The surface in question is a stretch of strands, loops and a little helix on 2-amino-4-hydroxy-6-hydroxymethyldihydropteridine pyrophosphokinase from Acidobacteriota. It mixes nonpolar side chains with histidines and charged groups, and the binder covering it is a 114-residue nanobody. Every structure here is modelled, and every verdict on binding is a prediction drawn from that model rather than a measurement.

Target: MYKDVYLSLGSNLGDRTANLNRAISGLGELGQVVAVSSFYETEPMGFAAQPWFLNCAVKLGTEKMPKQLLSVVLDLEQQMGRRRVQKDGPRIIDIDILLFGNSIIDTKGLVVPHPAMHQRRFVLEPLAEIAAEVRHPVFKRTVRELRDALPPGQSVKRIEHSSPRMNVEQRK

Starting nanobody: QVQLVESGGGLVQAEGSLRLSCLVSGDIPGIGVMGWYRQAPGKQREFVARIWFGIKPEYADSVRGRFTISKDNSKKTLYLQMGSLQPEDTAVYYCRLRTEDEYWGQGTQVTVSS

Folding the sequences together gives this model.
Amino acid sequence: MYKDVYLSLGSNLGDRTANLNRAISGLGELGQVVAVSSFYETEPMGFAAQPWFLNCAVKLGTEKMPKQLLSVVLDLEQQMGRRRVQKDGPRIIDIDILLFGNSIIDTKGLVVPHPAMHQRRFVLEPLAEIAAEVRHPVFKRTVRELRDALPPGQSVKRIEHSSPRMNVEQRK
Amino acid sequence: QVQLVESGGGLVQAEGSLRLSCLVSGDIPGIGVMGWYRQAPGKQREFVARIWFGIKPEYADSVRGRFTISKDNSKKTLYLQMGSLQPEDTAVYYCRLRTEDEYWGQGTQVTVSS
Repeated sequence: MYKDVYLSLGSNLGDRTANLNRAISGLGELGQVVAVSSFYETEPMGFAAQPWFLNCAVKLGTEKMPKQLLSVVLDLEQQMGRRRVQKDGPRIIDIDILLFGNSIIDTKGLVVPHPAMHQRRFVLEPLAEIAAEVRHPVFKRTVRELRDALPPGQSVKRIEHSSPRMNVEQRK
Repeated sequence: QVQLVESGGGLVQAEGSLRLSCLVSGDIPGIGVMGWYRQAPGKQREFVARIWFGIKPEYADSVRGRFTISKDNSKKTLYLQMGSLQPEDTAVYYCRLRTEDEYWGQGTQVTVSS
């Protein structure tokens, strides 16, 4: 059965932009990439000093069942790198399943809706860009409403793709 | 670090009631999925009840209508009110918190005598 799935991607090790783009391409082999948010630079939430993240959200259409999708997502993370030395430490790529249609799942290895998404600006800001009107199946609130309810203090900045405006020919 | 401490277990007569408590201590990032599981001697740990994000309860069929799960956010405490207890409810009851990580308490013994 076809479902809309929303994922959060993050990278704070190596070439973060390249890592996100490679992960998006990999997801395109697992299903239909319907939308990709802008990239956001975000402050790490952990206690240890570590590099800032680039984060984005992806809307993926798929006929895979939730456990099947989790399996192939984990395989993609492994293919991209094996740098999961410490919980919450730097990583080449992190791919989280946020929502899987209206499903509510609590099994070994998979919790949907993602149990922390409603508390994370670095998840909700990118997700709201592509899915503002999608409702959380437990809270029954939209992604926009969840984002707007967040307290201040989480630094999240959308990354603008720079334009080479300096390459505009001068008339003089 | 997060710790879960159960209390309220003990010996109770059949048809009796008991309230289990699970105190959550440490710095957790908000509300996750909390629940109760039980393990009788010689059996696998089984689901009893859970509450999604403090608002949506879910029960195993064997306890529906007899047990009530609730959470007091101000006290950081999860409760399981157990009514109409039967000898088959005898088990060690474990509190569980699921965020991105999974945390378990040490368990509390509930014994229902006939």

Numbering runs sequentially along each chain, not by an antibody scheme. Each step edits the current lead, the best design so far. Edited positions always belong to the binder, whose recognition loops are CDR1, CDR2 and CDR3.

## Step 1: G30→S

What should we expect G30→S to do to target engagement?

Prediction: Probably strengthen it. In CDR1, G30 only grazes target Q119, whereas serine hydrogen-bonds to the backbone of target P115 and rests against A116. A small polar side chain seems to suit this loop, offering a hydroxyl that glycine lacks. The edit is kept.

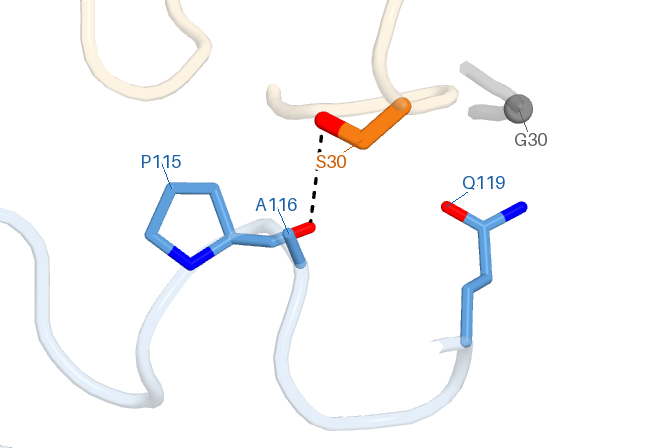
G30→S beside target P115, A116 and Q119, with the old side chain gray, the new one orange and target residues blue. The close-ups each come from a single predicted structure, whose polar contacts are dashed; only those that persist from model to model count as bonds in the text.

## Step 2: P29→I and I55→Y

Can P29→I with I55→Y be regarded as beneficial?

Prediction: No, the pair is very detrimental. In the lead, P29 of CDR1 brushes target Q119, and I55 of CDR2 lies against target V138 and F139. The variant cannot be placed reliably on the target, so there are no new contacts to interpret, and neither edit can be blamed alone.

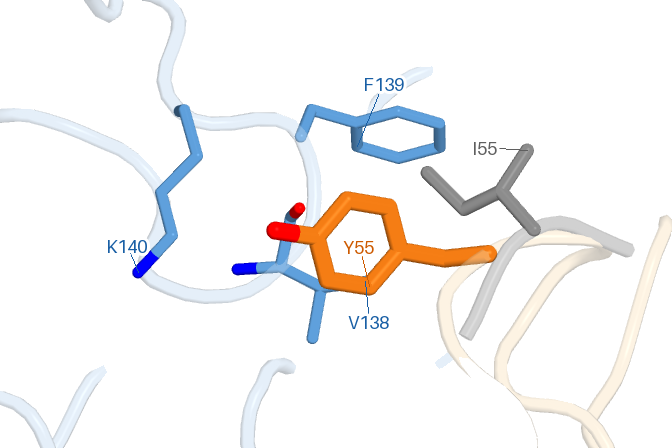
I55→Y, with the variant laid onto the earlier design's pose, near target V138, F139 and K140.

## Step 3: I28→V

Would the I28→V variant be expected to bind less well than the current lead?

Prediction: No, about as well. Neither side chain at this CDR1 position keeps hold of the target, which may explain why removing one carbon matters so little. The lead retains isoleucine.

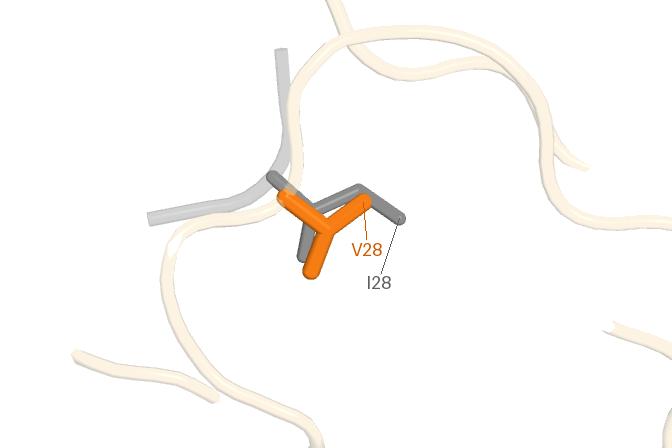
I28→V, with no target residue near enough to draw.

## Step 4: K56→L

True or false: K56→L costs the binder some predicted binding?

Prediction: False; it gains binding. This CDR2 residue moves its contact from target I104 to V138. Leucine plausibly suits these nonpolar neighbours better than a charged lysine does. The edit is kept, even though binder R98 loses its salt bridge to target D106.

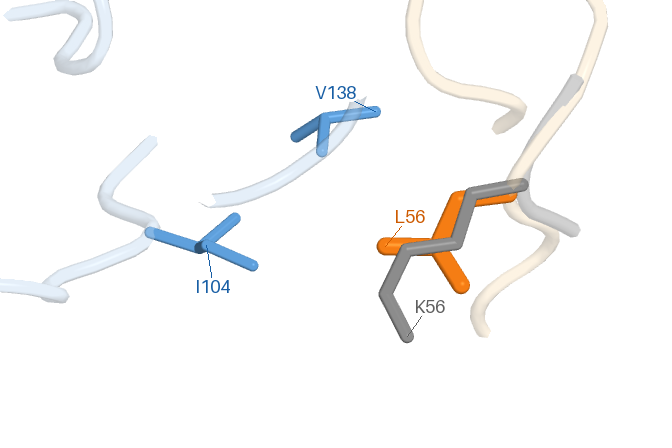
K56→L with target I104 and V138.

## Step 5: I28→V and G32→A

Can you tell me whether I28→V with G32→A makes modelled binding tighter or looser?

Prediction: Tighter. Position 28 still has no lasting contact, but in the same loop alanine settles against target P115, which G32 only skimmed. Elsewhere, binder S30 gains a hydrogen bond to target Q119, binder F53 reaches target P113, and binder R98 recovers its salt bridge, while binder R50 and W52 give up some packing.

The added methyl at 32 is a plausible cause, since I28→V alone makes no difference on the earlier lead, but the gain belongs to the pair. Both edits are carried forward.

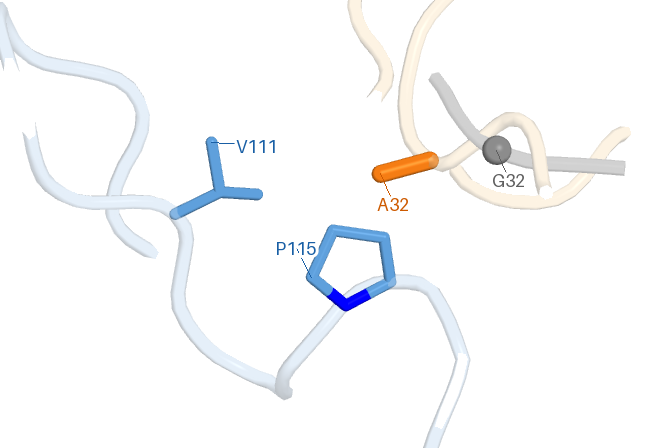
G32→A with target V111 and P115.

## Step 6: A32→Y

Up, down or flat: computed binding after A32→Y?

Prediction: Far down. Alanine touches target P115, while tyrosine also spreads across I105, D106, V111, V112 and P113, hydrogen-bonding to the backbones of I105 and V112. However, binder R50 loses its salt bridge to target D106, and binder W52 loses target I105. The large ring may gain its contacts by crowding its neighbours. Alanine stays.

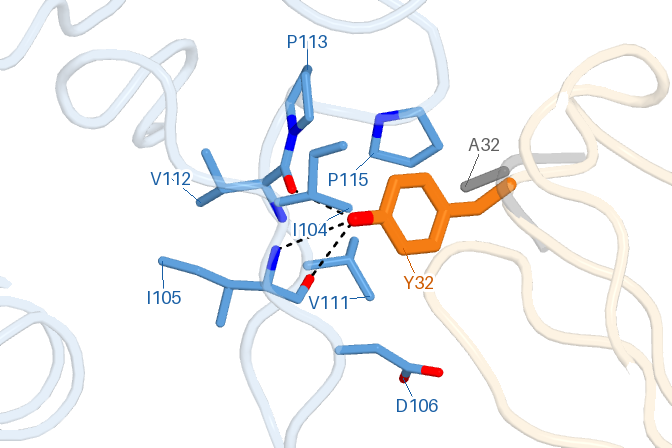
A32→Y among target I105, D106, V111, V112, P113 and P115.

## Step 7: F53→Y and L56→I

What consequence would you predict for F53→Y together with L56→I?

Prediction: Probably much weaker engagement. F53 of CDR2 nestles among target P113, P115, H118, H136, V138 and F139. Tyrosine hydrogen-bonds to the P113 backbone but keeps its packing only with H118, V138 and F139. Target V138, which L56 leans on, is scarcely reached by I56 and also loses binder W52 and I55. This step cannot divide the blame, and neither edit is kept.

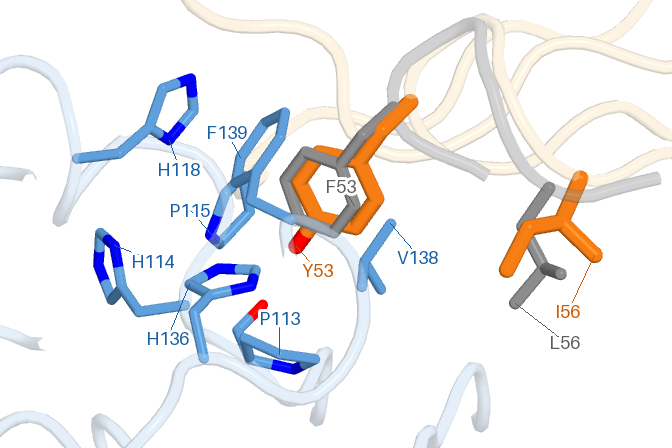
F53→Y and L56→I with target P113, P115, H118, H136, V138 and F139.

## Step 8: F53→N

Does F53→N count as beneficial for predicted engagement?

Prediction: No, it is strongly detrimental. Asparagine retains target V138 and F139 but loses P113, P115, H118 and H136. It is probably too small and polar to fill the space among these rings. The lead is unchanged.

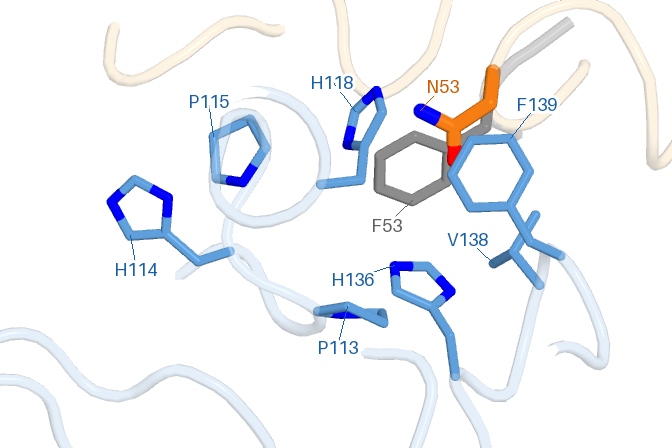
F53→N with target P113, P115, H118, H136, V138 and F139.

## Step 9: R96→K

Would the R96→K variant bind less well than the current lead in the model?

Prediction: Yes, less well. Both arginine and lysine at this CDR3 position form a salt bridge with target D106, so the contacts do not explain the loss. Arginine's broad, flat tip may meet the carboxylate with better geometry. R96 stays.

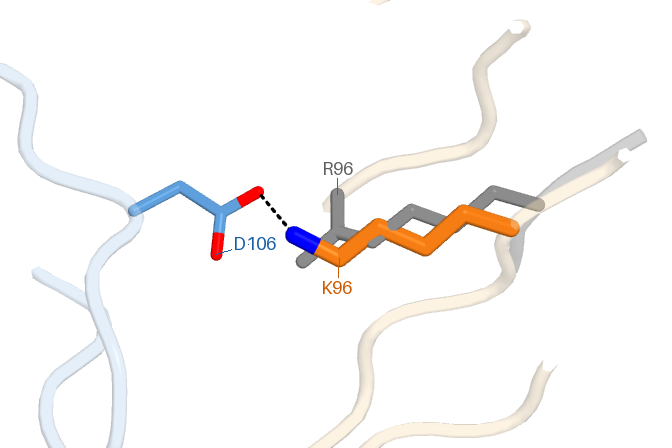
R96→K beside target D106.

## Step 10: F53→Y

True or false: F53→Y alone costs predicted binding?

Prediction: True, binding is lost. Tyrosine keeps most of phenylalanine's partners and hydrogen-bonds to the backbone of target P113. But it leaves P115, and binder W52 and L56 both leave target V138. Making room for the hydroxyl may shift CDR2 at a cost the new bond cannot repay. F53 stays.

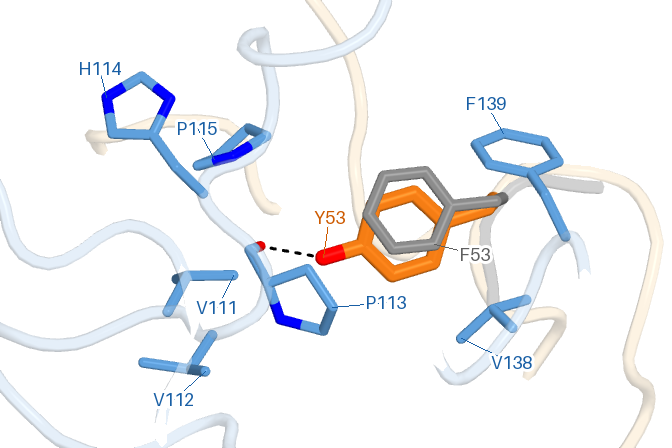
F53→Y near target P113, P115, V138 and F139.

## Step 11: L56→I

Would you expect L56→I alone to bind more tightly or more loosely than the current lead?

Prediction: More loosely. Both isomers touch target V138, but with isoleucine, binder W52 no longer does. Branching nearer the backbone may disturb their shared fit. Each edit from step 7 is thus unfavorable alone, and L56 stays.

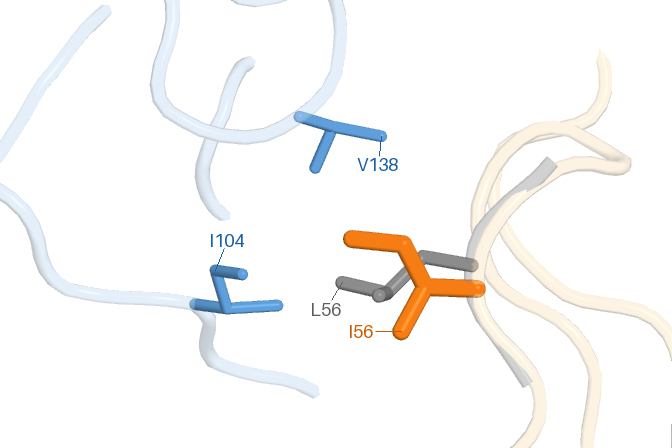
L56→I with target I104 and V138.

## Step 12: R96→L

Does computed binding go up, go down or stay flat after R96→L?

Prediction: Sharply down. The salt bridge to target D106 disappears, and leucine finds no stable partner. Since lysine does less harm, positive charge appears to matter here, with arginine's shape adding something further. The edit is dropped.

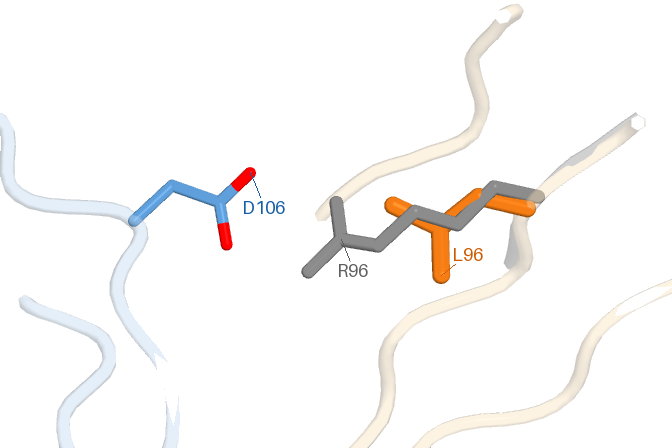
R96→L beside target D106.

## Step 13: R98→S

How do you predict engagement responds to R98→S?

Prediction: It probably weakens. R98 of CDR3 forms a salt bridge with target D106, hydrogen-bonds to the T107 backbone and lies along V111. Serine manages only a hydrogen bond to D106, presumably lacking the charge and reach for the rest. R98 stays.

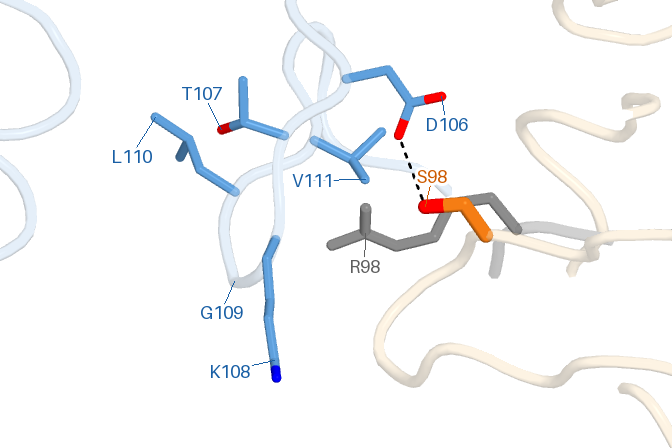
R98→S with target D106, T107 and V111.

## Step 14: I55→G

Can we call I55→G beneficial?

Prediction: No, it is severely detrimental. Isoleucine covers target V138 and F139, while the glycine variant has no trustworthy placement. Losing nonpolar surface or loosening CDR2 could be responsible, though no new contacts are available to check this. The lead stands.

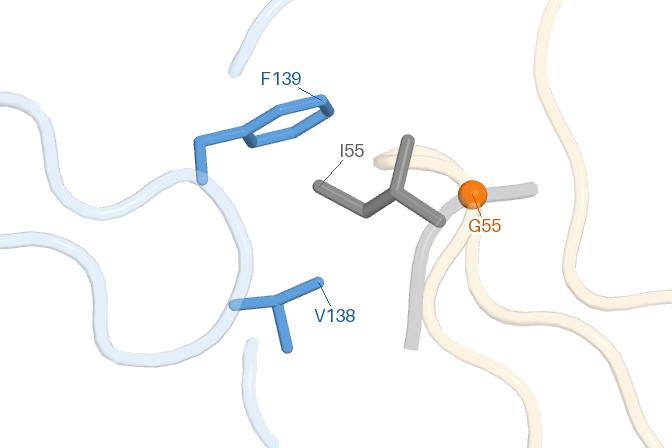
I55→G with target V138 and F139.

## Step 15: S30→E and R96→V

Should we expect a variant with S30→E and R96→V to bind less well than the current lead?

Prediction: Yes, far less well. S30 touches target P115 and A116 and hydrogen-bonds to Q119, whereas glutamate merely rests against Q119. Valine at 96 forfeits the salt bridge to target D106, and binder R98 slips off target V111. The loss echoes R96→L, but each edit's share is unknown. Both are dropped.

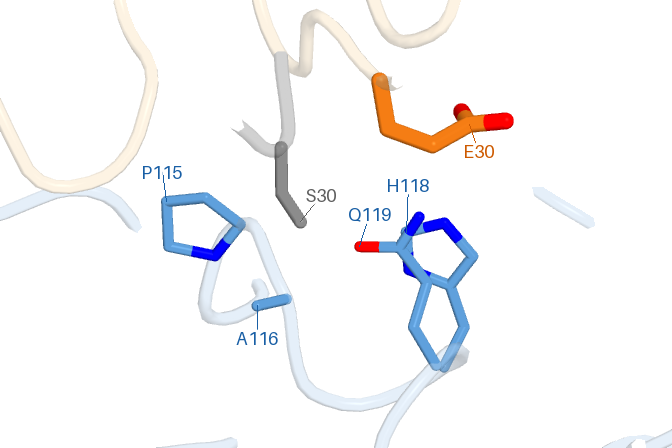
S30→E with target P115, A116, H118 and Q119.

## Step 16: E100→W

True or false: E100→W sacrifices some modelled binding?

Prediction: True. In the current lead, E100 of CDR3 sits against target P115, and tryptophan sits against H114 instead. That exchange explains little. An acid may simply suit a site near target R120, with which E100 pairs in the starting design. Glutamate stays.

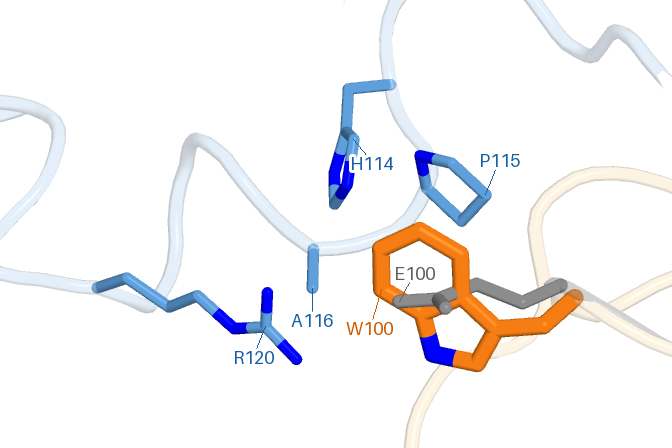
E100→W with target H114, P115, A116 and R120.

## Step 17: V33→A

Which would you predict for V33→A, tighter or looser binding than the current lead?

Prediction: Tighter. V33 of CDR1 just brushes target D106, and alanine has no persistent contact. Binder W52 also loses target I105, and binder E100 approaches the like-charged target D96, so the contacts do not account for the gain. Perhaps a smaller side chain leaves more room for the arginines around D106. The edit is kept.

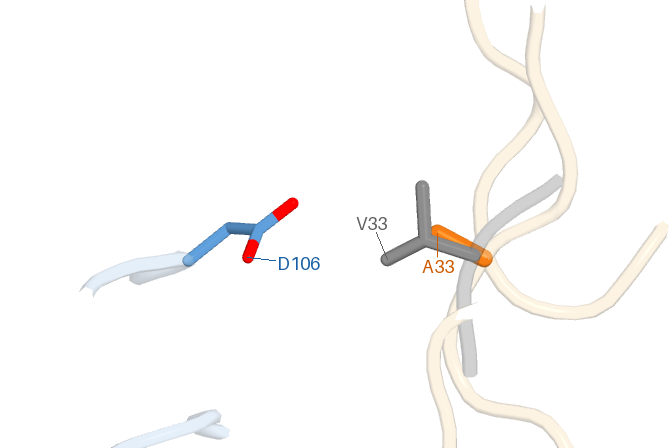
V33→A beside target D106.

## What the target asks of a binder

The best design overall is the lead from step 17, carrying I28→V, G30→S, G32→A, V33→A and K56→L. It is predicted to bind far better than the starting nanobody, and its interface is modelled with confidence.

Final nanobody: QVQLVESGGGLVQAEGSLRLSCLVSGDVPSIAAMGWYRQAPGKQREFVARIWFGILPEYADSVRGRFTISKDNSKKTLYLQMGSLQPEDTAVYYCRLRTEDEYWGQGTQVTVSS

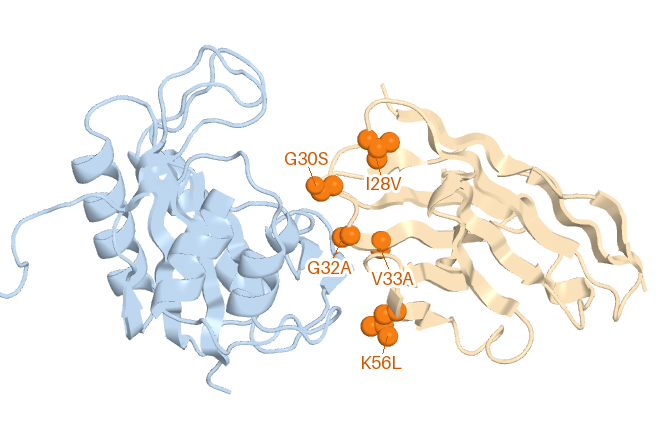
The whole final complex, with the target pale blue, the binder pale orange and side chains that differ from the start as orange spheres.

The predictions favor positive charge around target D106, supplied by binder R50, R96 and R98. At 96, even lysine falls short of arginine. They also favor a nonpolar CDR2 face over target V138 and F139, built from binder W52, F53, I55 and L56, with F53 reaching into the neighbouring prolines and histidines. R50 and W52 are never edited, so their roles rest on contacts alone.

In CDR1, the favored side chains are small: serine at 30 to hydrogen-bond with the target, alanine at 32 against target P115, and alanine at 33. Glutamate is preferred to tryptophan at 100, where it pairs with target R120 in the final model.

The predictions argue against a bulky ring at 32, polar groups at 53, glycine at 55, isoleucine in place of leucine at 56, and removing the charge at 96 or 98. They favor new contacts that leave the salt bridges and nonpolar packing largely in place.